The target is an HTH domain-containing protein from Bacillales.

Target sequence: MDIKDILSINTNFNKTYKQELQDLTDKFNLTFEQLPNLLTILPKELDDLLNQNVKLTANQERILKYKLTMLNHGFSLDLTAKERVQLIIDSLVKQFGLSIENISRITNIEEEEILSFQKNTPISREVEMNVIVNIMMLNSVLIQN

Starting minibinder: SGRYLAEYRLYELKDLPPPILFVMMLLKAAKKAGEPPEVVQEAQDMLDDSEAVFREKKAAANQ

Here is the predicted structure of the unmutated complex.
């Protein structure tokens, strides 16, 4: 699947929640019984979605679209682990208004190490792993279910 | 493909914009793969639109 196809799928208005949920089960061998906890919805809400009776709040739909998009397509993009974390750092700055100093103080990583990671300046594997792990942990804390 | 895609994108962006992180990843992947300029620009336009919506909502929430 190329990038142009991914753009078309992500914006396809003909795709129902039923089809998006079925893509998860088909691609990842998930069962419909597993989906409520993964998607942070009630079993009844899942049943409503499968019957094309959407009764979610606007915020619930936004979170659901995020999870469906990232699960169905986010891992298949041809990006390295480092590239993904670099984009996550950029996303934290853009979406939560965090400065690099804020991130540094929260994670106990030196500002220079974060900046070097972002600029692809050579750093030790230990420093790189520390940035990756702690940025992923920070992202997990800030992305609410 | 072009006309239909553009029409559908406008509808989807109006109601439920794509996740910013996903579009950032998509843009990076497109550039890395050497996709044609029009594909890269389409991804960039999606990102710009999503960021504009996010800034508008953030400004409203801070008031």
């Amino acid at each position: 699947m190329d990038i142009k196809d991914i753009l078309s799928i992500n914006t396809n208005f003909n795709k129902t929640y039923k089809q998006e949920l079925q893509d998860l089960t088909d691609k990842f061998n998930l069962t419909f019984e597993q989906l409520p906890n993964l998607l942070t919805i009630l079993p009844k809400e899942l049943d409503d979605l499968l019957n094309q009776n959407v009764k979610l709040t606007a915020n619930q739909e936004r979170i659901l679209k995020y999870k469906l998009t990232m699960l169905n397509h986010g891992f298949s993009l041809d990006l390295t682990a480092k590239e993904r974390v670099q984009l996550i750092i950029d996303s934290l700055v853009k979406q939560f208004g965090l400065s690099i100093e804020n991130i540094s103080r929260i994670t106990n990583i030196e500002e220079e190490e974060i900046l070097s990671f972002q600029k692809n300046t050579p750093i030790s594997r230990e420093v790189e792993m520390n940035v990756i792990v702690n940025i992923m942990m920070l992202n997990s804390v800030l992305i609410q279910n | 493909s072009g006309r239909y895609l553009a029409e559908y994108r406008l509808y989807e962006l109006k109601d439920l914009p794509p996740p910013i992180l996903f579009v950032m990843m998509l843009l990076k992947a497109a550039k890395k793969a050497g996709e044609p300029p029009e594909v890269v620009q389409e991804a960039q336009d999606m990102l710009d639109d999503s960021e504009a919506v996010f800034r508008e909502k953030k400004a409203a929430a801070n008031q």

All structures and outcomes here are model predictions, not experimental measurements.

What do Leu5→Ala, Lys28→Met and Lys58→Asn do to the starting design, our first reference? Binder Lys28 lies against target Leu79, Glu83 and Leu87, while Leu5 and Lys58 graze target Leu7 and Phe96, respectively. The predicted effect is neutral, and the reference stays. The binder repositions, and Ala5 and Asn58 lose touch. Met28 keeps the lysine's partners, suggesting that its carbon chain matters more than its charge.

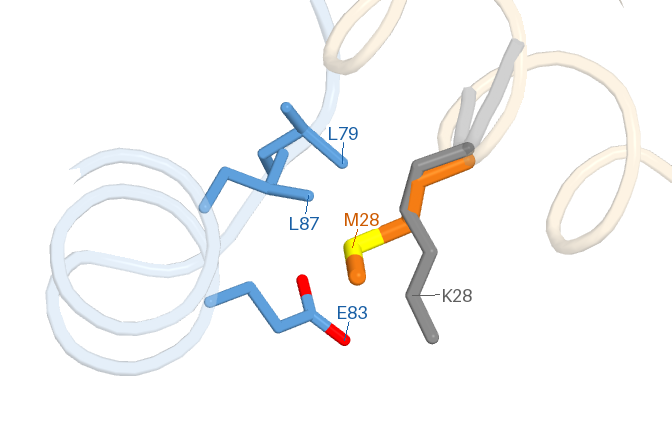
Lys28→Met beside target Leu79, Glu83 and Leu87, with the old side chain gray, the new one orange and target residues blue. Dashes in these pictures mark polar contacts in a single prediction; the text goes by what most predictions agree on, which may be fewer bonds.

What about Phe22→Ile? This ring, on the binder's second helix, touches target Ile6, Asn10, Thr69, Met70, His73, Gly74 and Leu77. The model finds binding less likely. Isoleucine retains only Thr69 and Met70 as the binder shifts. It is hydrophobic too, but probably too short to span this surface.

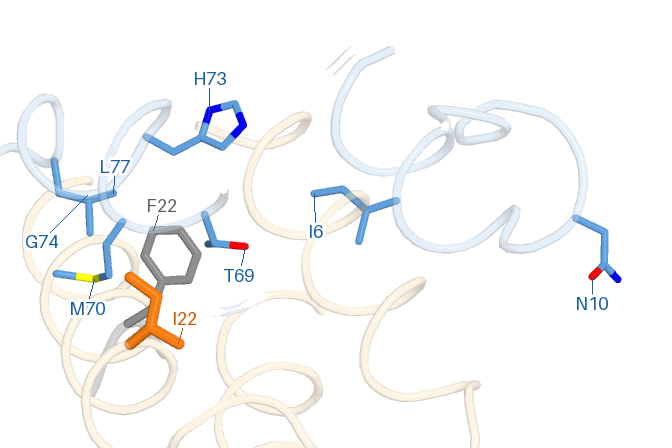
Phe22→Ile with target Ile6, Asn10, Thr69, Met70, His73, Gly74 and Leu77.

How does Phe22→Arg fare at that same site around target Met70? The predicted effect is strongly negative. In an altered pose, arginine meets target Thr69, Met70 and His73, hydrogen-bonding to the last one's backbone, but misses Ile6 and Leu77. That bond probably cannot repay placing a charge in largely nonpolar surroundings.

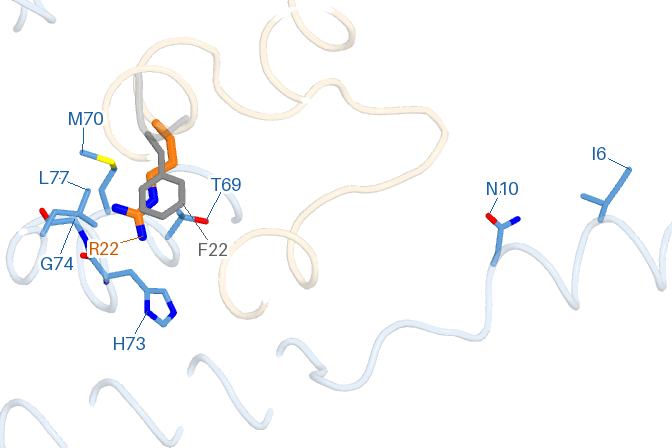
Phe22→Arg with target Ile6, Asn10, Thr69, Met70, His73, Gly74 and Leu77.

What follows from Leu21→Ala? The binder's leucine nestles against target Met70, Leu87 and Ile88. This design is less likely to bind, by the model. The binder moves, and alanine only skims target Ile88 and Ser91, presumably leaving the hydrophobic patch underfilled.

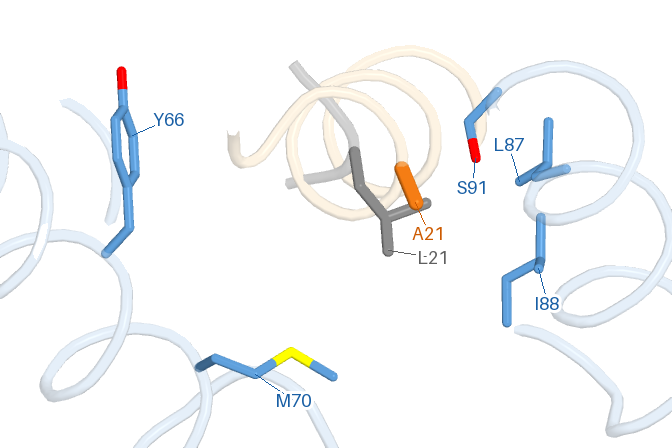
Leu21→Ala near target Tyr66, Met70, Leu87, Ile88 and Ser91.

What does Glu12→Tyr do in a binder loop, where the glutamate has no lasting partner on the target? Predicted binding is essentially unchanged, so the swap is not kept. The binder resettles with Tyr12 against target Phe13 and its Leu13 against target Thr16 and Tyr17. New contacts alone do not guarantee a gain.

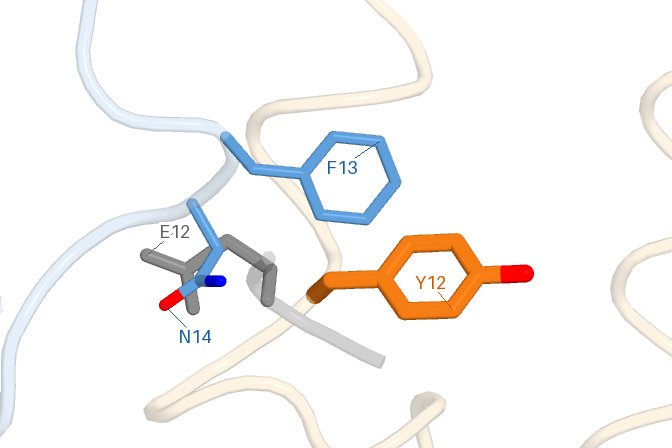
Glu12→Tyr near target Phe13 and Asn14, with the old binder laid onto the new pose.

How does Leu21→Met play out where the leucine meets target Met70, Leu87 and Ile88? The model sees little difference, and the reference stands. Methionine gives up Met70 but holds Leu87 and Ile88, apparently supplying the nonpolar bulk that alanine lacks.

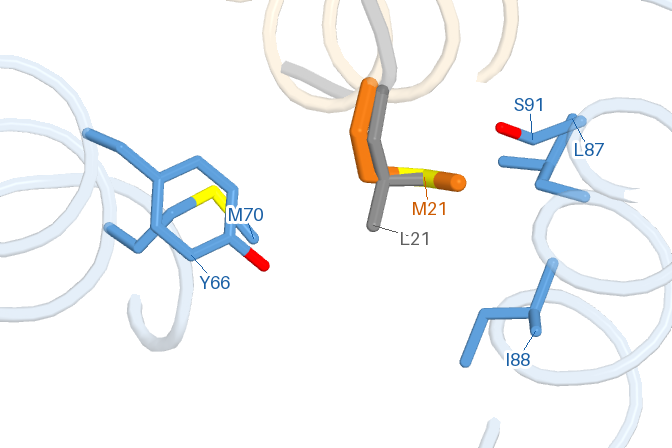
Leu21→Met near target Tyr66, Met70, Leu87, Ile88 and Ser91.

And Phe22→Ser, replacing the ring that stretches from target Ile6 to Met70? Here the predicted effect is negative. The binder is displaced, and serine merely brushes target Tyr66, Thr69 and Met70. Taken with isoleucine and arginine, this suggests that the site prefers a broad, uncharged side chain.

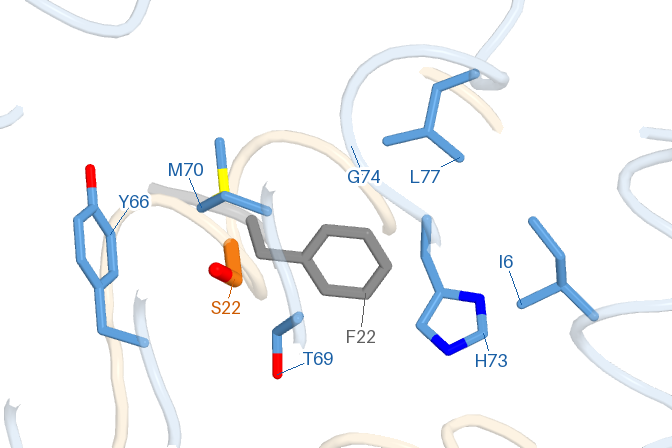
Phe22→Ser with target Ile6, Tyr66, Thr69, Met70, His73, Gly74 and Leu77.

What happens with Glu12→Asp, Pro18→Gln and Pro19→Val together? Binder Glu12 has no regular partner, Pro18 grazes target Asn10, and Pro19 rests on target Tyr66 and Thr69. The predicted effect is strongly positive, and this design becomes the reference.

In a new pose, Asp12 hydrogen-bonds to target Asn59 through both side chain and backbone. Gln18 meets target Tyr66 and Ile143, and Val19 keeps Tyr66. Aspartate's short reach may suit Asn59, and removing the prolines frees backbone amides for helical hydrogen bonds, but no swap can be credited alone.

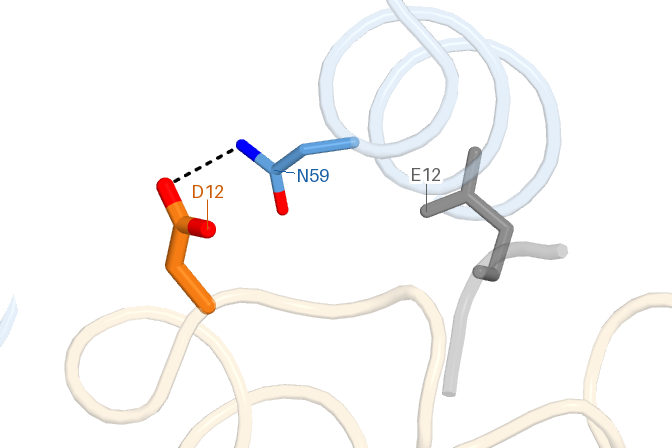
Glu12→Asp beside target Asn59, with the old binder laid onto the new pose.

What do Leu26→Phe, Glu35→Ala and Glu51→Asp do to this reference? Binder Leu26 contacts target Ile6 and Leu77. Glu35 lightly touches target Ile3 and Lys4, and Glu51 does the same with target Lys94 and Gln95. The design is about as likely to bind, by the model, and is not adopted. Phe26 covers target Ile3, Ile6 and Leu7, Ala35 loses contact, and Asp51 skims Gln95. One set of hydrophobic contacts seems to substitute for another.

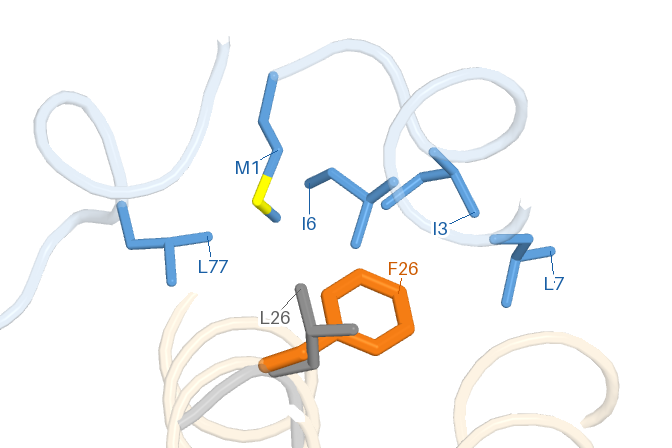
Leu26→Phe near target Met1, Ile3, Ile6, Leu7 and Leu77.

What comes of Asp12→Leu, at the binder residue that hydrogen-bonds to target Asn59? Binding becomes much less likely, by the model. Leucine still touches Asn59, but the hydrogen bonds vanish, the binder moves, and its Glu7 loses a salt bridge to target Arg62. Position 12 tolerates tyrosine while unengaged, but in this arrangement it appears to be a polar anchor.

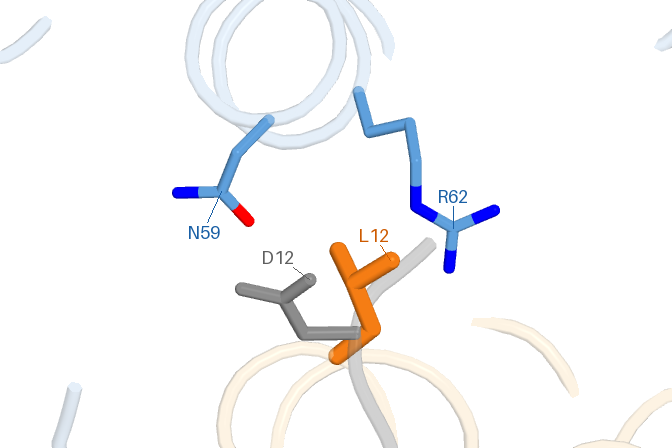
Asp12→Leu near target Asn59 and Arg62.

Next door, what does Tyr11→Asp do? The binder's tyrosine lies along target Arg62 and Ile63 and hydrogen-bonds to the Arg62 backbone. The swap has a large negative predicted effect. The binder rearranges, leaving Asp11 without a consistent partner. Although aspartate could in principle pair with arginine, the ring's reach and surface seem to count for more.

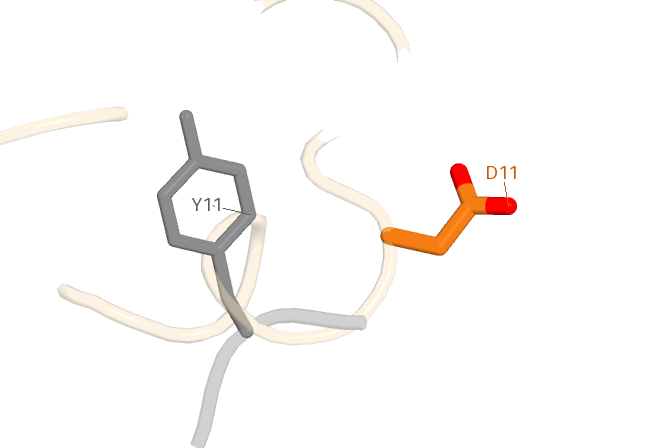
Tyr11→Asp, with the old binder laid onto the new pose and no target residue close enough to draw.

What is the result of Leu21→Glu, where the leucine now sits against target Leu87 and Ile88? The model judges this design far less likely to bind. In a changed pose, glutamate leaves both residues and hydrogen-bonds to target Asn139. Burying a carboxylate is costly, which fits the picture from alanine and methionine that this site needs nonpolar bulk.

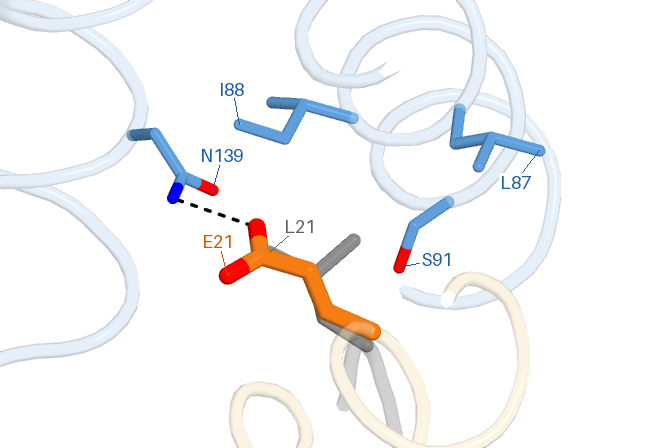
Leu21→Glu near target Leu87, Ile88, Ser91 and Asn139.

What about Ala33→Asn, at a position on the binder's second helix with no persistent target contact? The predicted effect is positive, and the swap joins the reference. Asn33 only grazes target Ile3 and Asp78. Elsewhere, binder Leu26 and Ala43 gain target Leu7 and binder Met46 gains target Thr11, while binder Tyr4 and Leu5 let go of target Arg62, Lys65 and Tyr66. The benefit may be indirect, since asparagine's own contacts hardly explain it.

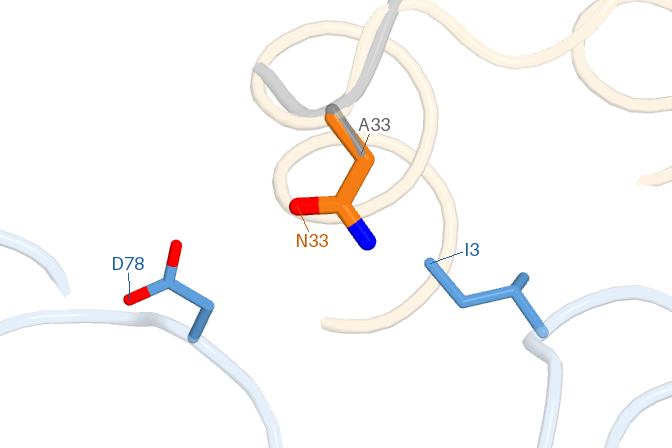
Ala33→Asn beside target Ile3 and Asp78.

How do Glu7→Tyr, Ile20→His and Glu42→Tyr fare together? Binder Glu7 touches target Phe13 and forms a salt bridge with target Arg62, while Ile20 meets target Gln95 and Glu42 meets target Leu7. Their predicted effect is strongly negative. The binder repositions, with Tyr7 hydrogen-bonding to target Ser76 and the His73 backbone, His20 hydrogen-bonding to Gln95, and Tyr42 on target Ile3. Binder Leu10 also loses Arg62, and Tyr11 its bond there. Losing this hold is a plausible cause, though the trial isolates no swap.

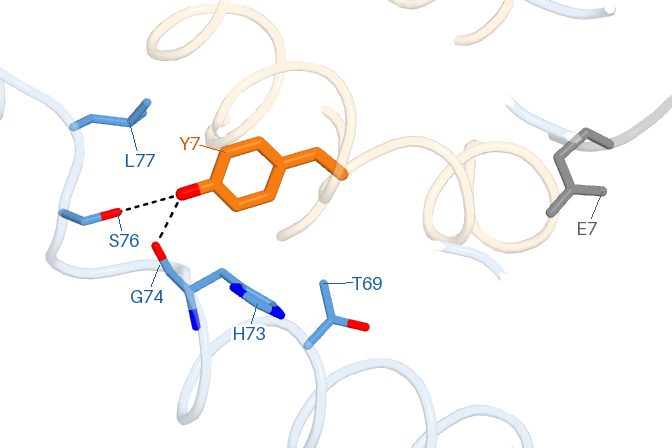
Glu7→Tyr near target Thr69, His73, Gly74, Ser76 and Leu77, with the old binder laid onto the new pose.

What do Lys14→Asn, Phe22→Ala and Asn33→His bring? Binder Phe22 now rests on target Tyr66, Thr69 and Met70. Lys14 skims target Asn145, and Asn33 skims target Ile3 and Asp78. By the model, binding is much less likely. Asn14 loses touch, Ala22 drops Thr69, and His33 leans on target Met1, Ile3 and Asp78. Earlier trials make the missing ring a suspect, but the other swaps may contribute.

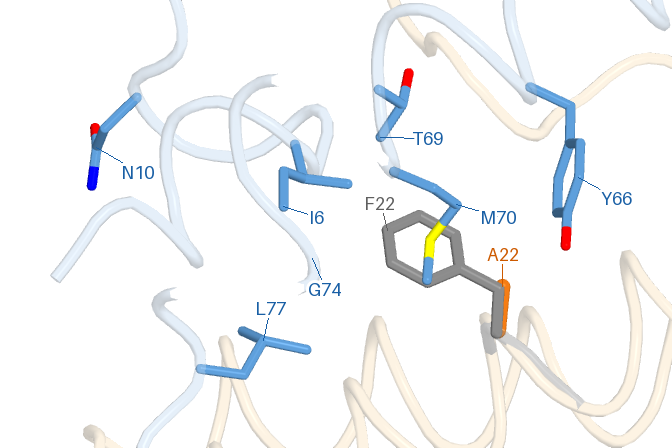
Phe22→Ala with target Ile6, Asn10, Tyr66, Thr69, Met70, Gly74 and Leu77.

What happens with Leu10→Ala, Ile20→Phe and Glu35→Ala? These binder residues contact target Arg62, Gln95 and Ile3, respectively. The predicted effect is negative and large. Ala10 still meets Arg62, Phe20 spreads over target Ser91, Lys94 and Gln95, and Ala35 disengages. Binder Tyr11 loses its bond to the Arg62 backbone, and Val19 parts from target Tyr66. Glu35→Ala also appears in a neutral trial, which hints at the other swaps without settling the cause.

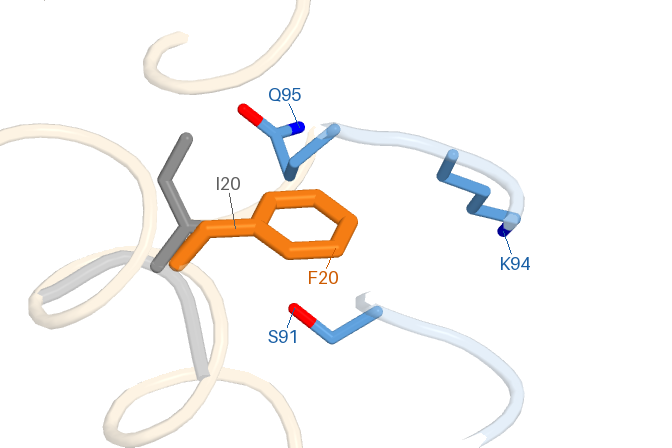
Ile20→Phe beside target Ser91, Lys94 and Gln95.

What does Tyr8→Phe do on the binder's first helix, where the tyrosine just reaches target Asn10? Predicted binding stays about level, and the reference is retained. Phe8 makes no lasting contact. Binder Tyr11 and Asp12 lose hydrogen bonds to target Arg62 and Asn59, while the binder's Leu10 backbone gains one to Asn59. This may compensate, and it cautions against explaining earlier outcomes by any single bond.

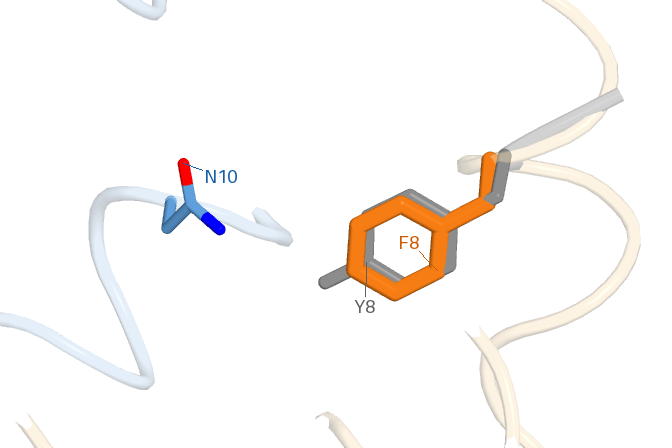
Tyr8→Phe near target Asn10.

How does Ala30→Val fare, where the binder's alanine lightly touches target Ile3? It makes the design less likely to bind, by the model. Valine presses more fully against Ile3, but binder Phe22 trades target Tyr66 for Ile6, and binder Met24 loses target Leu87. The branched side chain, less suited to a helix than alanine, may disturb the seating of these central residues.

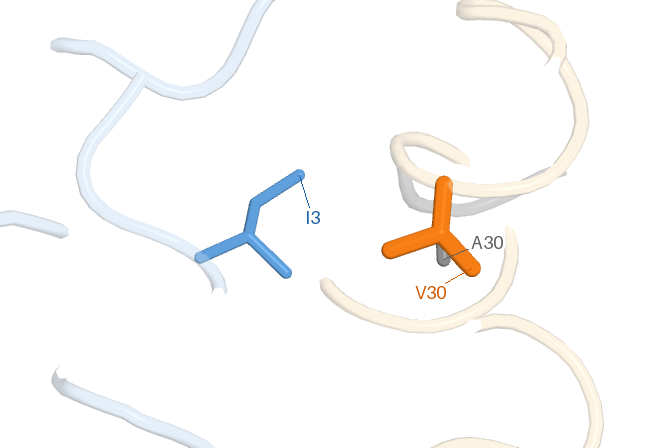
Ala30→Val beside target Ile3.

The best design overall carries Glu12→Asp, Pro18→Gln, Pro19→Val and Ala33→Asn. It has a confidently predicted interface and is far more likely to bind than the starting design, by the model.

Final sequence: SGRYLAEYRLYDLKDLPQVILFVMMLLKAAKKNGEPPEVVQEAQDMLDDSEAVFREKKAAANQ

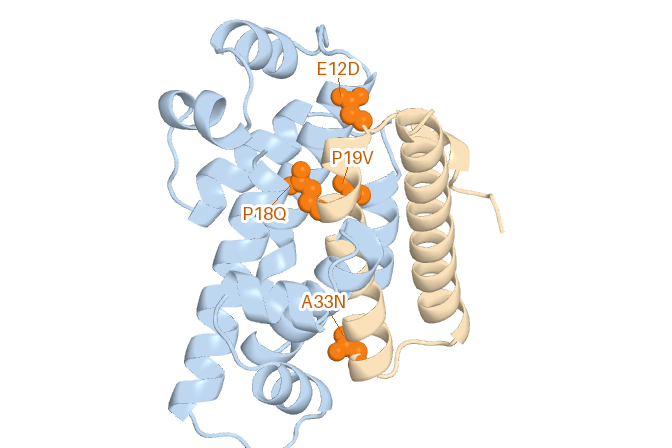
The final complex, with the target pale blue, the binder pale orange and side chains that differ from the start as orange spheres.

For this target, the predictions favor a hydrophobic face on the binder's second helix. Position 22 does best with phenylalanine against target Tyr66, Thr69 and Met70, and position 21 with leucine or methionine against target Leu87 and Ile88. Binder Met24, Met25, Leu26 and Ala29 extend this face over target Ile6, Leu7, Leu77, Leu79 and Leu87. Salt bridges from binder Lys32 to target Glu83 and from binder Glu51 to target Lys94 border it, though neither is tested alone.

The predictions also favor a second hold around target Asn59, Arg62 and Ile63, using the binder's Tyr11 ring and short, polar Asp12, accompanied by Glu7 and Leu10. Binder Gln18 and Val19, beside target Tyr66, are supported only as a set with Asp12, while Asn33 helps at the rim. The swaps to avoid are those that put charged or small side chains at binder positions 21 and 22, isoleucine at 22, aspartate at 11, leucine at 12 or valine at 30.